# Shaping a nanobody against a Tol-Pal system-associated acyl-CoA thioesterase

The target, an acyl-CoA thioesterase from Alphaproteobacteria: MLHRFECRVYYDEVDFGGIVYYANYLKYIERARTEYVRDLGVDQTVLKDQGLVFAVKKLDADYLRPAKFDDVIRVETGLSAVTGARFFMEQNIWRKDEHLFACAVTIVCLTDLGKPARIPAEIRRKLQKNCA

The starting nanobody: QVQLVETGGGLVQAGGSLRLSCAASGSTFRIYTMGWFRQAPGKEREFVATITASGWFTYYADSVKGRFTISRDNGKNMVYLQMHSLKPEDTAIYYCAASESFRGTDISDVNYWGQGTQVTVSS

The site lies mostly on the target's β-strands. From the nanobody's CDR2, Thr52 and Ser54 hydrogen-bond to target Glu90, with Trp56, Phe57 and Tyr59 packed nearby. From CDR3, Phe102 covers target Ala102, Cys103 and Ala104, while Arg103 forms a salt bridge with target Asp62. Numbering runs sequentially along each chain and follows no antibody scheme.

Every structure and binding outcome here is computed rather than measured. Each design is built on, and compared with, the best so far, called the parent sequence.

## W56F/S101F

Should we expect W56F/S101F to boost binding? No, expect a decline. In the parent sequence, Trp56 lies against target Met1, Leu2, Gly78 and Ala132 and hydrogen-bonds to the Leu79 backbone, while binder Ser101 only grazes target Asp60. Phenylalanine lacks tryptophan's hydrogen-bond donor and is much bulkier than serine. Either could matter, but this design has no reliable bound model to consult.

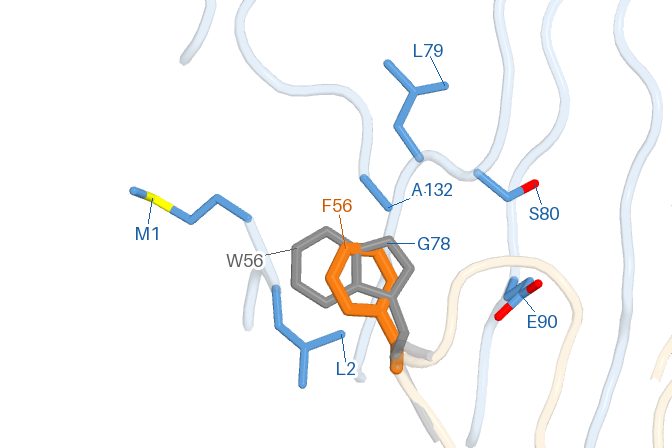
W56F, with the old side chain gray, the new one orange, and target residues including Leu2, Gly78 and Leu79 blue. Throughout, dashed lines are the polar contacts of just the one model drawn; the text counts only contacts that most of the models share.

## S54T/F57L

How does S54T/F57L change binding? It leaves predicted binding about as it is. Thr54 keeps the hydrogen bonding to target Glu90 and adds more through its backbone. Leu57 gives up the ring's contacts with target Leu2, Glu76, Glu90 and Asn92 for His99, and binder Tyr59 loses its hold. Gains and losses may cancel, and the parent sequence stays.

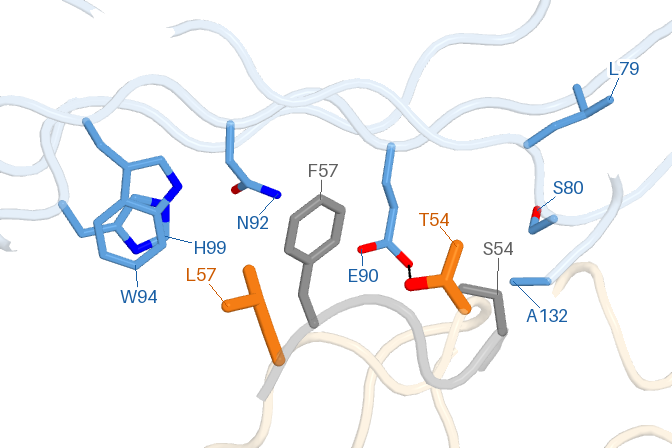
F57L and S54T, with target Ser80, Glu90, Asn92 and His99.

## M34R/A53S/S54G/S108N

What does M34R/A53S/S54G/S108N do to affinity? It is predicted to raise it. Ser53 hydrogen-bonds to target Glu90, which alanine hardly reached. Gly54 loses serine's packing on target Ser80 but bonds to Glu90 through its backbone. A better arrangement of donors around the carboxylate is a plausible cause, since positions 34 and 108 make no lasting contact, though no mutation is tested alone. All four carry forward.

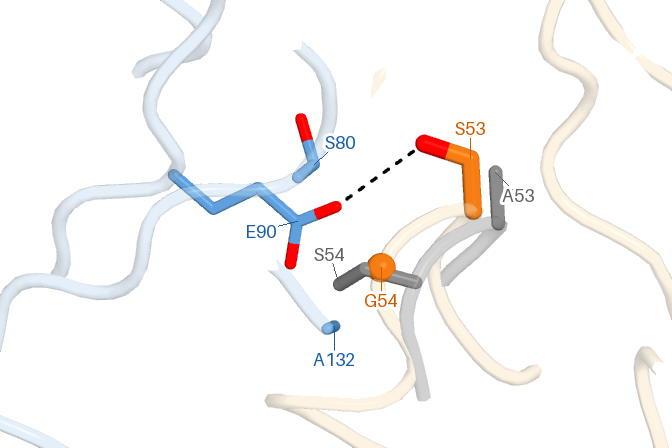
S54G and A53S, with target Ser80, Glu90 and Ala132.

## G54N/G55R/F57T/R103Y

What does G54N/G55R/F57T/R103Y do to the strength of the complex? It greatly weakens it in the prediction, and no trustworthy pose emerges. The design removes Phe57's ring and Arg103's charge, the partner of target Asp62, while adding side chains to two glycines near target Glu90. The damage could come from either loop.

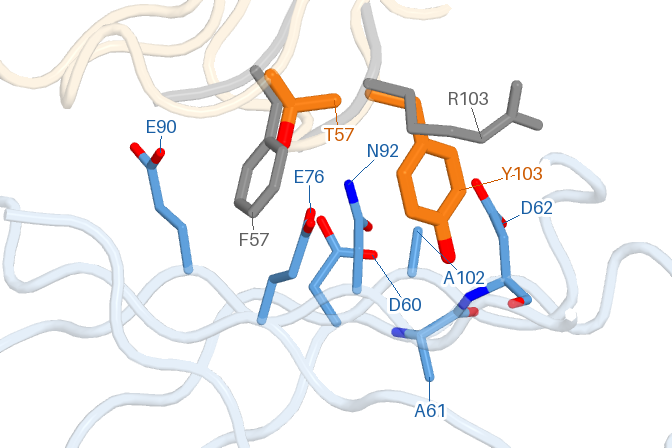
F57T and R103Y laid onto the parent sequence's pose, with target Asp62, Glu76 and Asn92.

## G55N/F57L/F102G/R103Y

Is G55N/F57L/F102G/R103Y likely to boost binding? No, expect a steep decline. Glycine cannot replace Phe102's packing over target Ala102 to Ala104, and tyrosine cannot form Arg103's salt bridge. These losses may loosen CDR3, but without a dependable pose we cannot separate them from the CDR2 mutations.

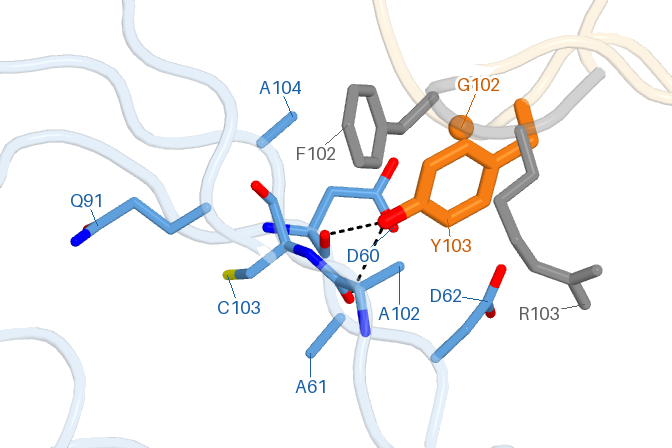
R103Y and F102G, with target Asp60, Asp62 and Ala102 to Ala104.

## Y32F/G54S/W56Y/S101G

How does Y32F/G54S/W56Y/S101G alter binding? It sharply erodes predicted binding. Tyr56 retains much of tryptophan's packing but loses target Leu79 and Glu90, and bonds to the Met1 backbone instead. Ser54 again touches target Ser80 and bonds to Glu90, while positions 32 and 101 remain marginal. A smaller ring or a floppier CDR3 may contribute, though the contacts hardly explain so large a drop.

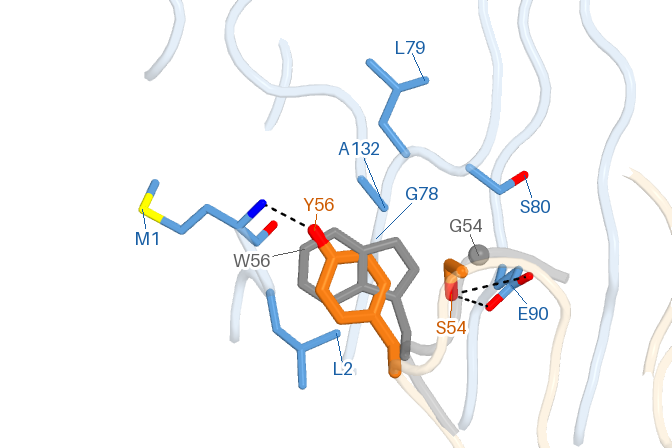
W56Y and G54S, with target Met1, Leu79, Ser80 and Glu90.

## F102I

What happens to affinity with F102I? It is predicted to rise. Like phenylalanine, Ile102 packs against target Glu90, Ala102, Cys103 and Ala104, and its backbone still bonds to Asp60. Binder Thr52 gains packing on target Glu90. With the partners unchanged, we can only infer that a smaller, β-branched side chain fits this surface more comfortably. This becomes the parent sequence.

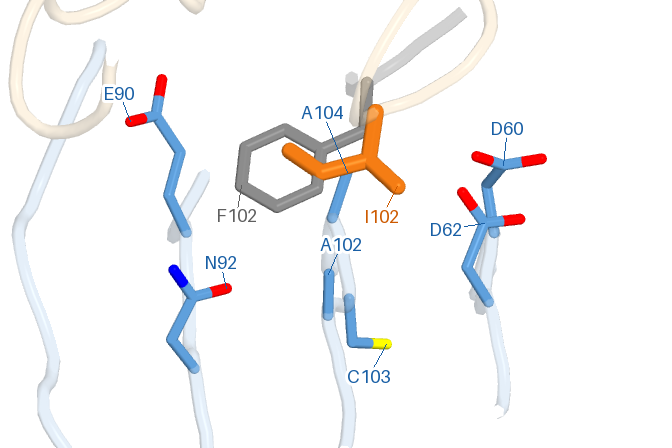
F102I, with target Asp60, Glu90 and Ala102 to Ala104.

## F57Y/I102T

How does the strength of the complex respond to F57Y/I102T? The modelled complex gets stronger. Tyr57's hydroxyl bonds to target Glu76, and its ring keeps Asn92 while trading Leu2 and Glu90 for Trp94. Thr102 preserves the backbone bond and most of the packing, exchanging target Glu90 for Asp62.

Elsewhere, binder Glu100 gains a salt bridge to target Lys58. Binder Ser53 and Trp56 both reach target Ser80, although the former loses a backbone bond to Glu90 and the latter its contact with Met1. The new hydroxyls plausibly suit this acidic surface, but their contributions cannot be separated. Both mutations carry forward.

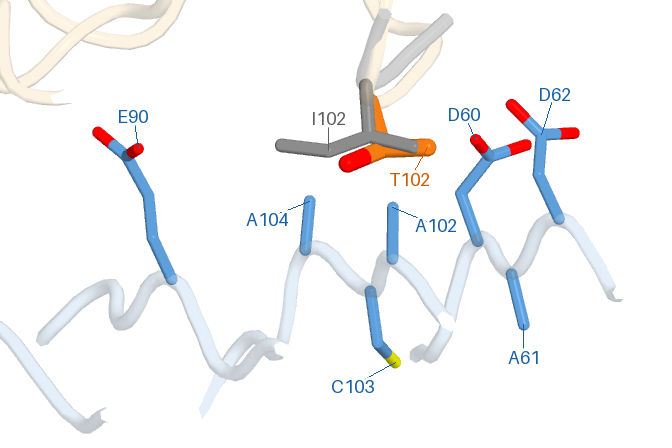
I102T, with target Asp60, Asp62 and Ala102 to Ala104.

## G54R

Should we expect a boost from G54R? No, a decline is predicted. Arg54 keeps the backbone bond to target Glu90, bonds to the Leu79 and Asn130 backbones, and touches Ser80 and Cys131. However, binder Arg30 loses the bonds it makes in the parent sequence to the backbones of target Ser80 and Ala132, and binder Trp56 leaves Ser80. The long side chain may be crowding its neighbours.

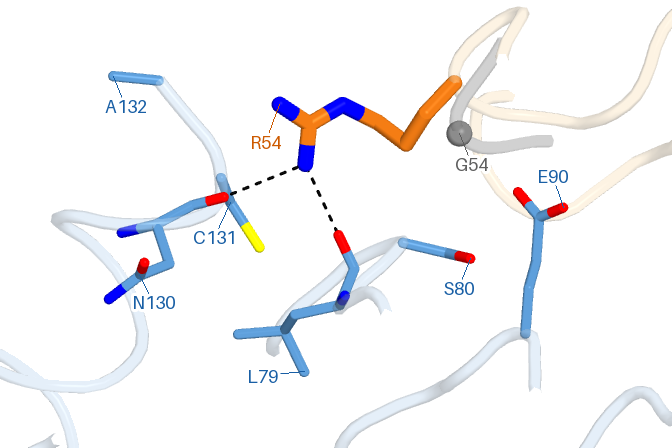
G54R, with target Leu79, Ser80, Asn130 and Cys131.

## R30Q/G54N/S101D/R103K

How does R30Q/G54N/S101D/R103K change binding? It is expected to erode it severely, and the binder cannot be placed with confidence. Asp101 would put a negative charge near target Asp60, Asn54 adds bulk beside target Glu90, and glutamine and lysine may not reproduce the arginines' bonds. Each explanation remains a guess.

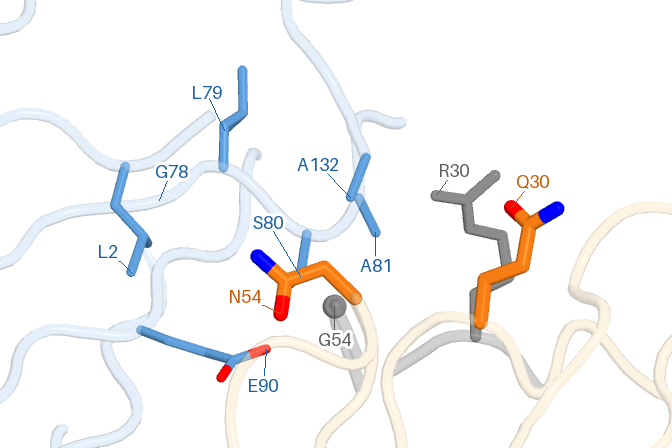
G54N and R30Q laid onto the parent sequence's pose, with target Ser80, Glu90 and Ala132.

## I31V

What does I31V do to affinity? It leaves computed affinity essentially unchanged. Valine rests against target Phe88 as isoleucine does, so the extra carbon seems to add little. The parent sequence keeps Ile31.

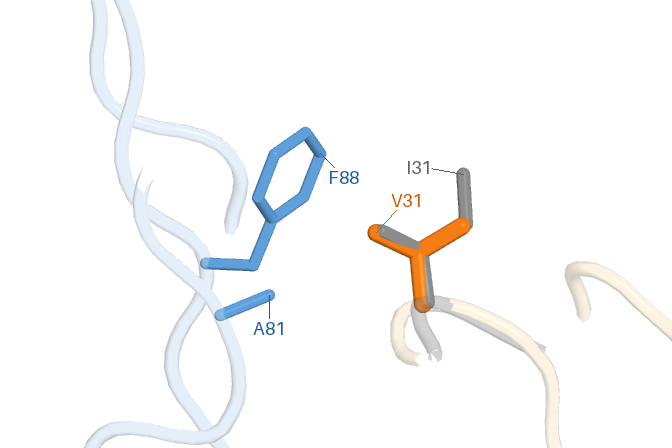
I31V, with target Ala81 and Phe88.

## R30T/I31V/G55S/Y59L

What does R30T/I31V/G55S/Y59L do to the strength of the complex? It is predicted to weaken it greatly. Binder position 30 lets go of target Ser80 and Ala132, position 31 of Phe88, and position 59 of His99, while Ser55 only brushes Glu90. The salt bridge to target Lys58 also disappears, and binder Phe29 and Tyr32 come into contact, suggesting a shifted pose. I31V is neutral alone, so the other mutations, or the combination, are the likelier cause.

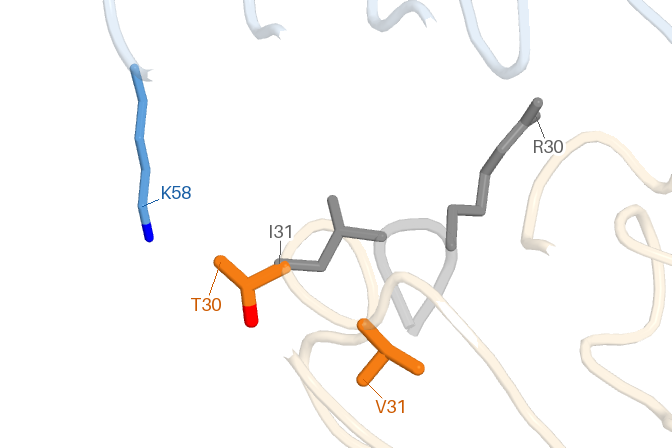
R30T and I31V, with the old binder laid onto the new pose and target Lys58 drawn.

## R30V

Can we expect R30V to boost binding? No, expect no real change. Val30 replaces arginine's bonds to the target's Ser80 and Ala132 backbones with packing on Ala81. Either those bonds are worth little or the hydrophobic contact makes up for them. The parent sequence keeps Arg30.

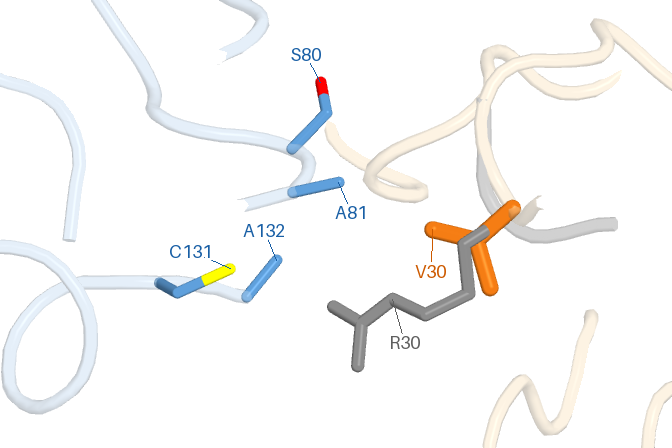
R30V, with target Ser80, Ala81 and Ala132.

## S101A/T102D

How does S101A/T102D affect binding? It erodes it in the model. Ala101, like serine, scarcely meets target Asp60. Asp102 keeps its backbone bond to Asp60 and adds a bond to the target's Cys103 backbone, but loses packing on Asp62 and Ala102 and sits close to Glu90. Repulsion between the carboxylates is a reasonable inference, although T102D is not tested alone.

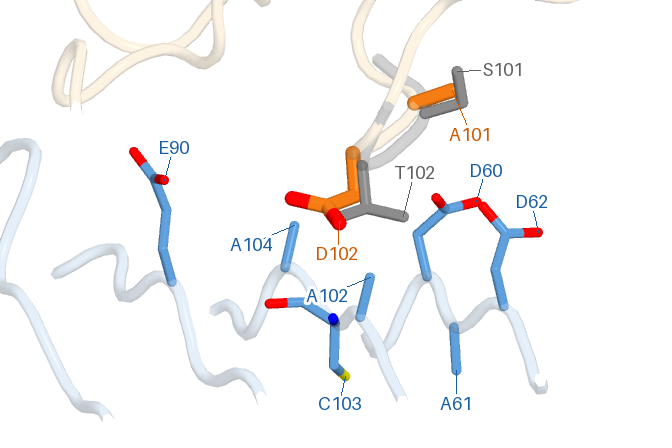
T102D and S101A, with target Asp60, Glu90 and Cys103.

## Y57K

What does Y57K do to affinity? It lowers predicted affinity sharply. Lys57 touches target His99, abandoning tyrosine's bond to Glu76 and its packing on Asn92 and Trp94. Binder Ser53 also loses its bond to target Glu90, and binder Tyr59 its contact with His99. Despite the nearby acids, lysine forms no salt bridge, and it appears to unsettle the surrounding loop.

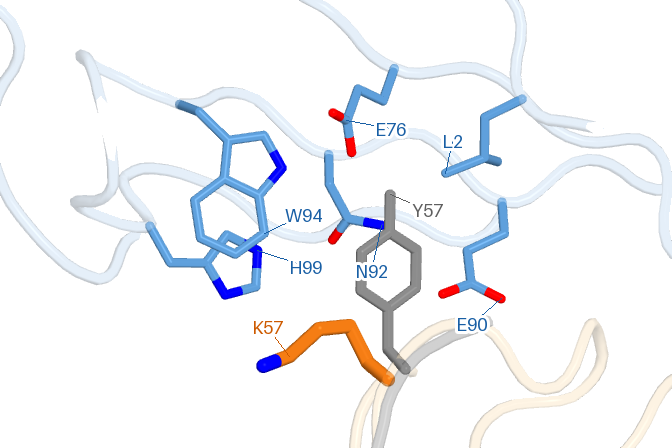
Y57K, with target Glu76, Asn92, Trp94 and His99.

## T52W

What becomes of the complex with T52W? It is predicted to be much weaker. Tryptophan packs against target Glu90, Ala102 and Cys103 but sacrifices threonine's hydrogen bond to Glu90. Binder Arg30 and Ile31 detach as Tyr32 moves in, which suggests that the large ring forces the nanobody to tilt.

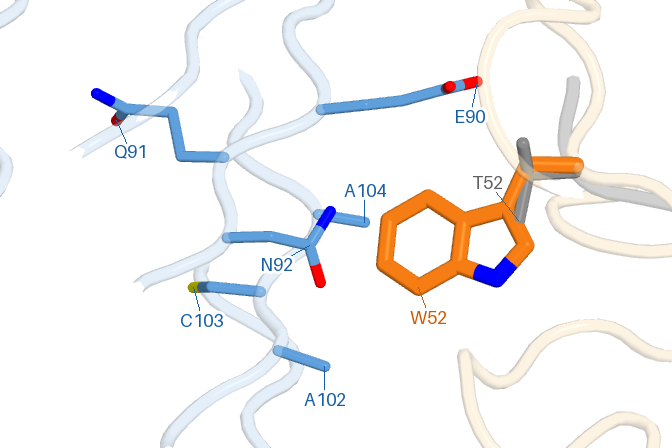
T52W, with target Glu90, Ala102 and Cys103.

## R103Y

Should we expect R103Y to boost binding? No, expect a large decline. Tyr103 still lies against target Asp62 and Leu64, swaps Ala102 for His99, and bonds to Asp62 through its backbone, but the salt bridge is gone. Binder Arg30 and Ile31 again disengage while Tyr32 reaches target Asp60 and Ala104. The charge pair probably helps hold the whole binder in position.

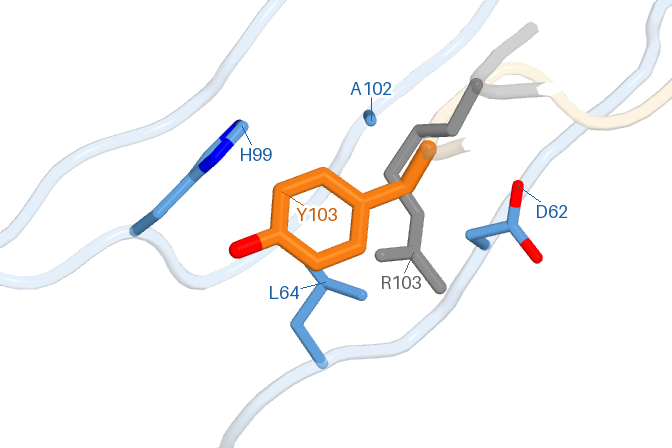
R103Y, with target Asp62, Leu64 and His99.

## M34R/A53S/S54G/F57Y/F102T/S108N

The best design overall is the one reached with F57Y/I102T. It differs from the start at six positions, has a confidently modelled interface, and is predicted to bind far better than the starting nanobody.

Its sequence: QVQLVETGGGLVQAGGSLRLSCAASGSTFRIYTRGWFRQAPGKEREFVATITSGGWYTYYADSVKGRFTISRDNGKNMVYLQMHSLKPEDTAIYYCAASESTRGTDINDVNYWGQGTQVTVSS

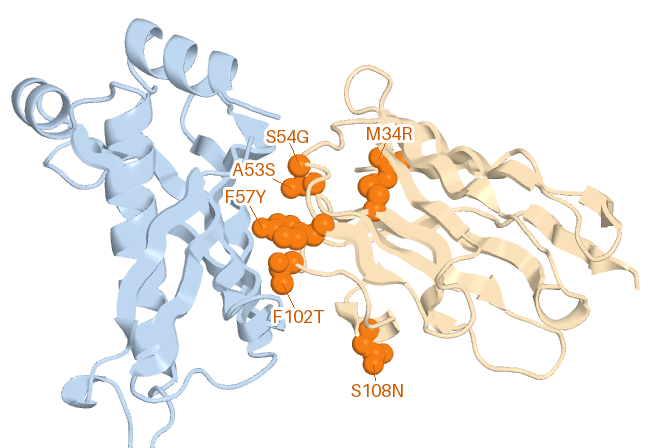
The whole final complex, with the target pale blue, the binder pale orange, and side chains that differ from the start as orange spheres.

## What does this target want from a binder?

The predictions favor small hydrogen-bond donors around target Glu90, supplied by binder Thr52, Ser53 and the backbone of Gly54. Beside them they favor aromatic side chains: Trp56 across target Leu2 and Gly78 to Ser80, Tyr57 reaching target Glu76, Asn92 and Trp94, and Tyr59 on target His99. The case for Trp56 and Tyr59 rests on combined mutations, and leucine at 57 does about as well as phenylalanine when paired with S54T.

In CDR3, the predictions favor a compact, uncharged, β-branched residue at 102, with its backbone bonded to target Asp60. Salt bridges flank it, from binder Arg103 to target Asp62 and from binder Glu100 to target Lys58, though the latter is never tested directly. CDR1 is more forgiving, accepting valine at either 30 or 31.

The models argue against a bulky ring at 52, arginine at 54, lysine at 57 and tyrosine in place of Arg103, and probably against an acid at 102. New contacts tend not to pay here when they displace the ones already holding the loops in place.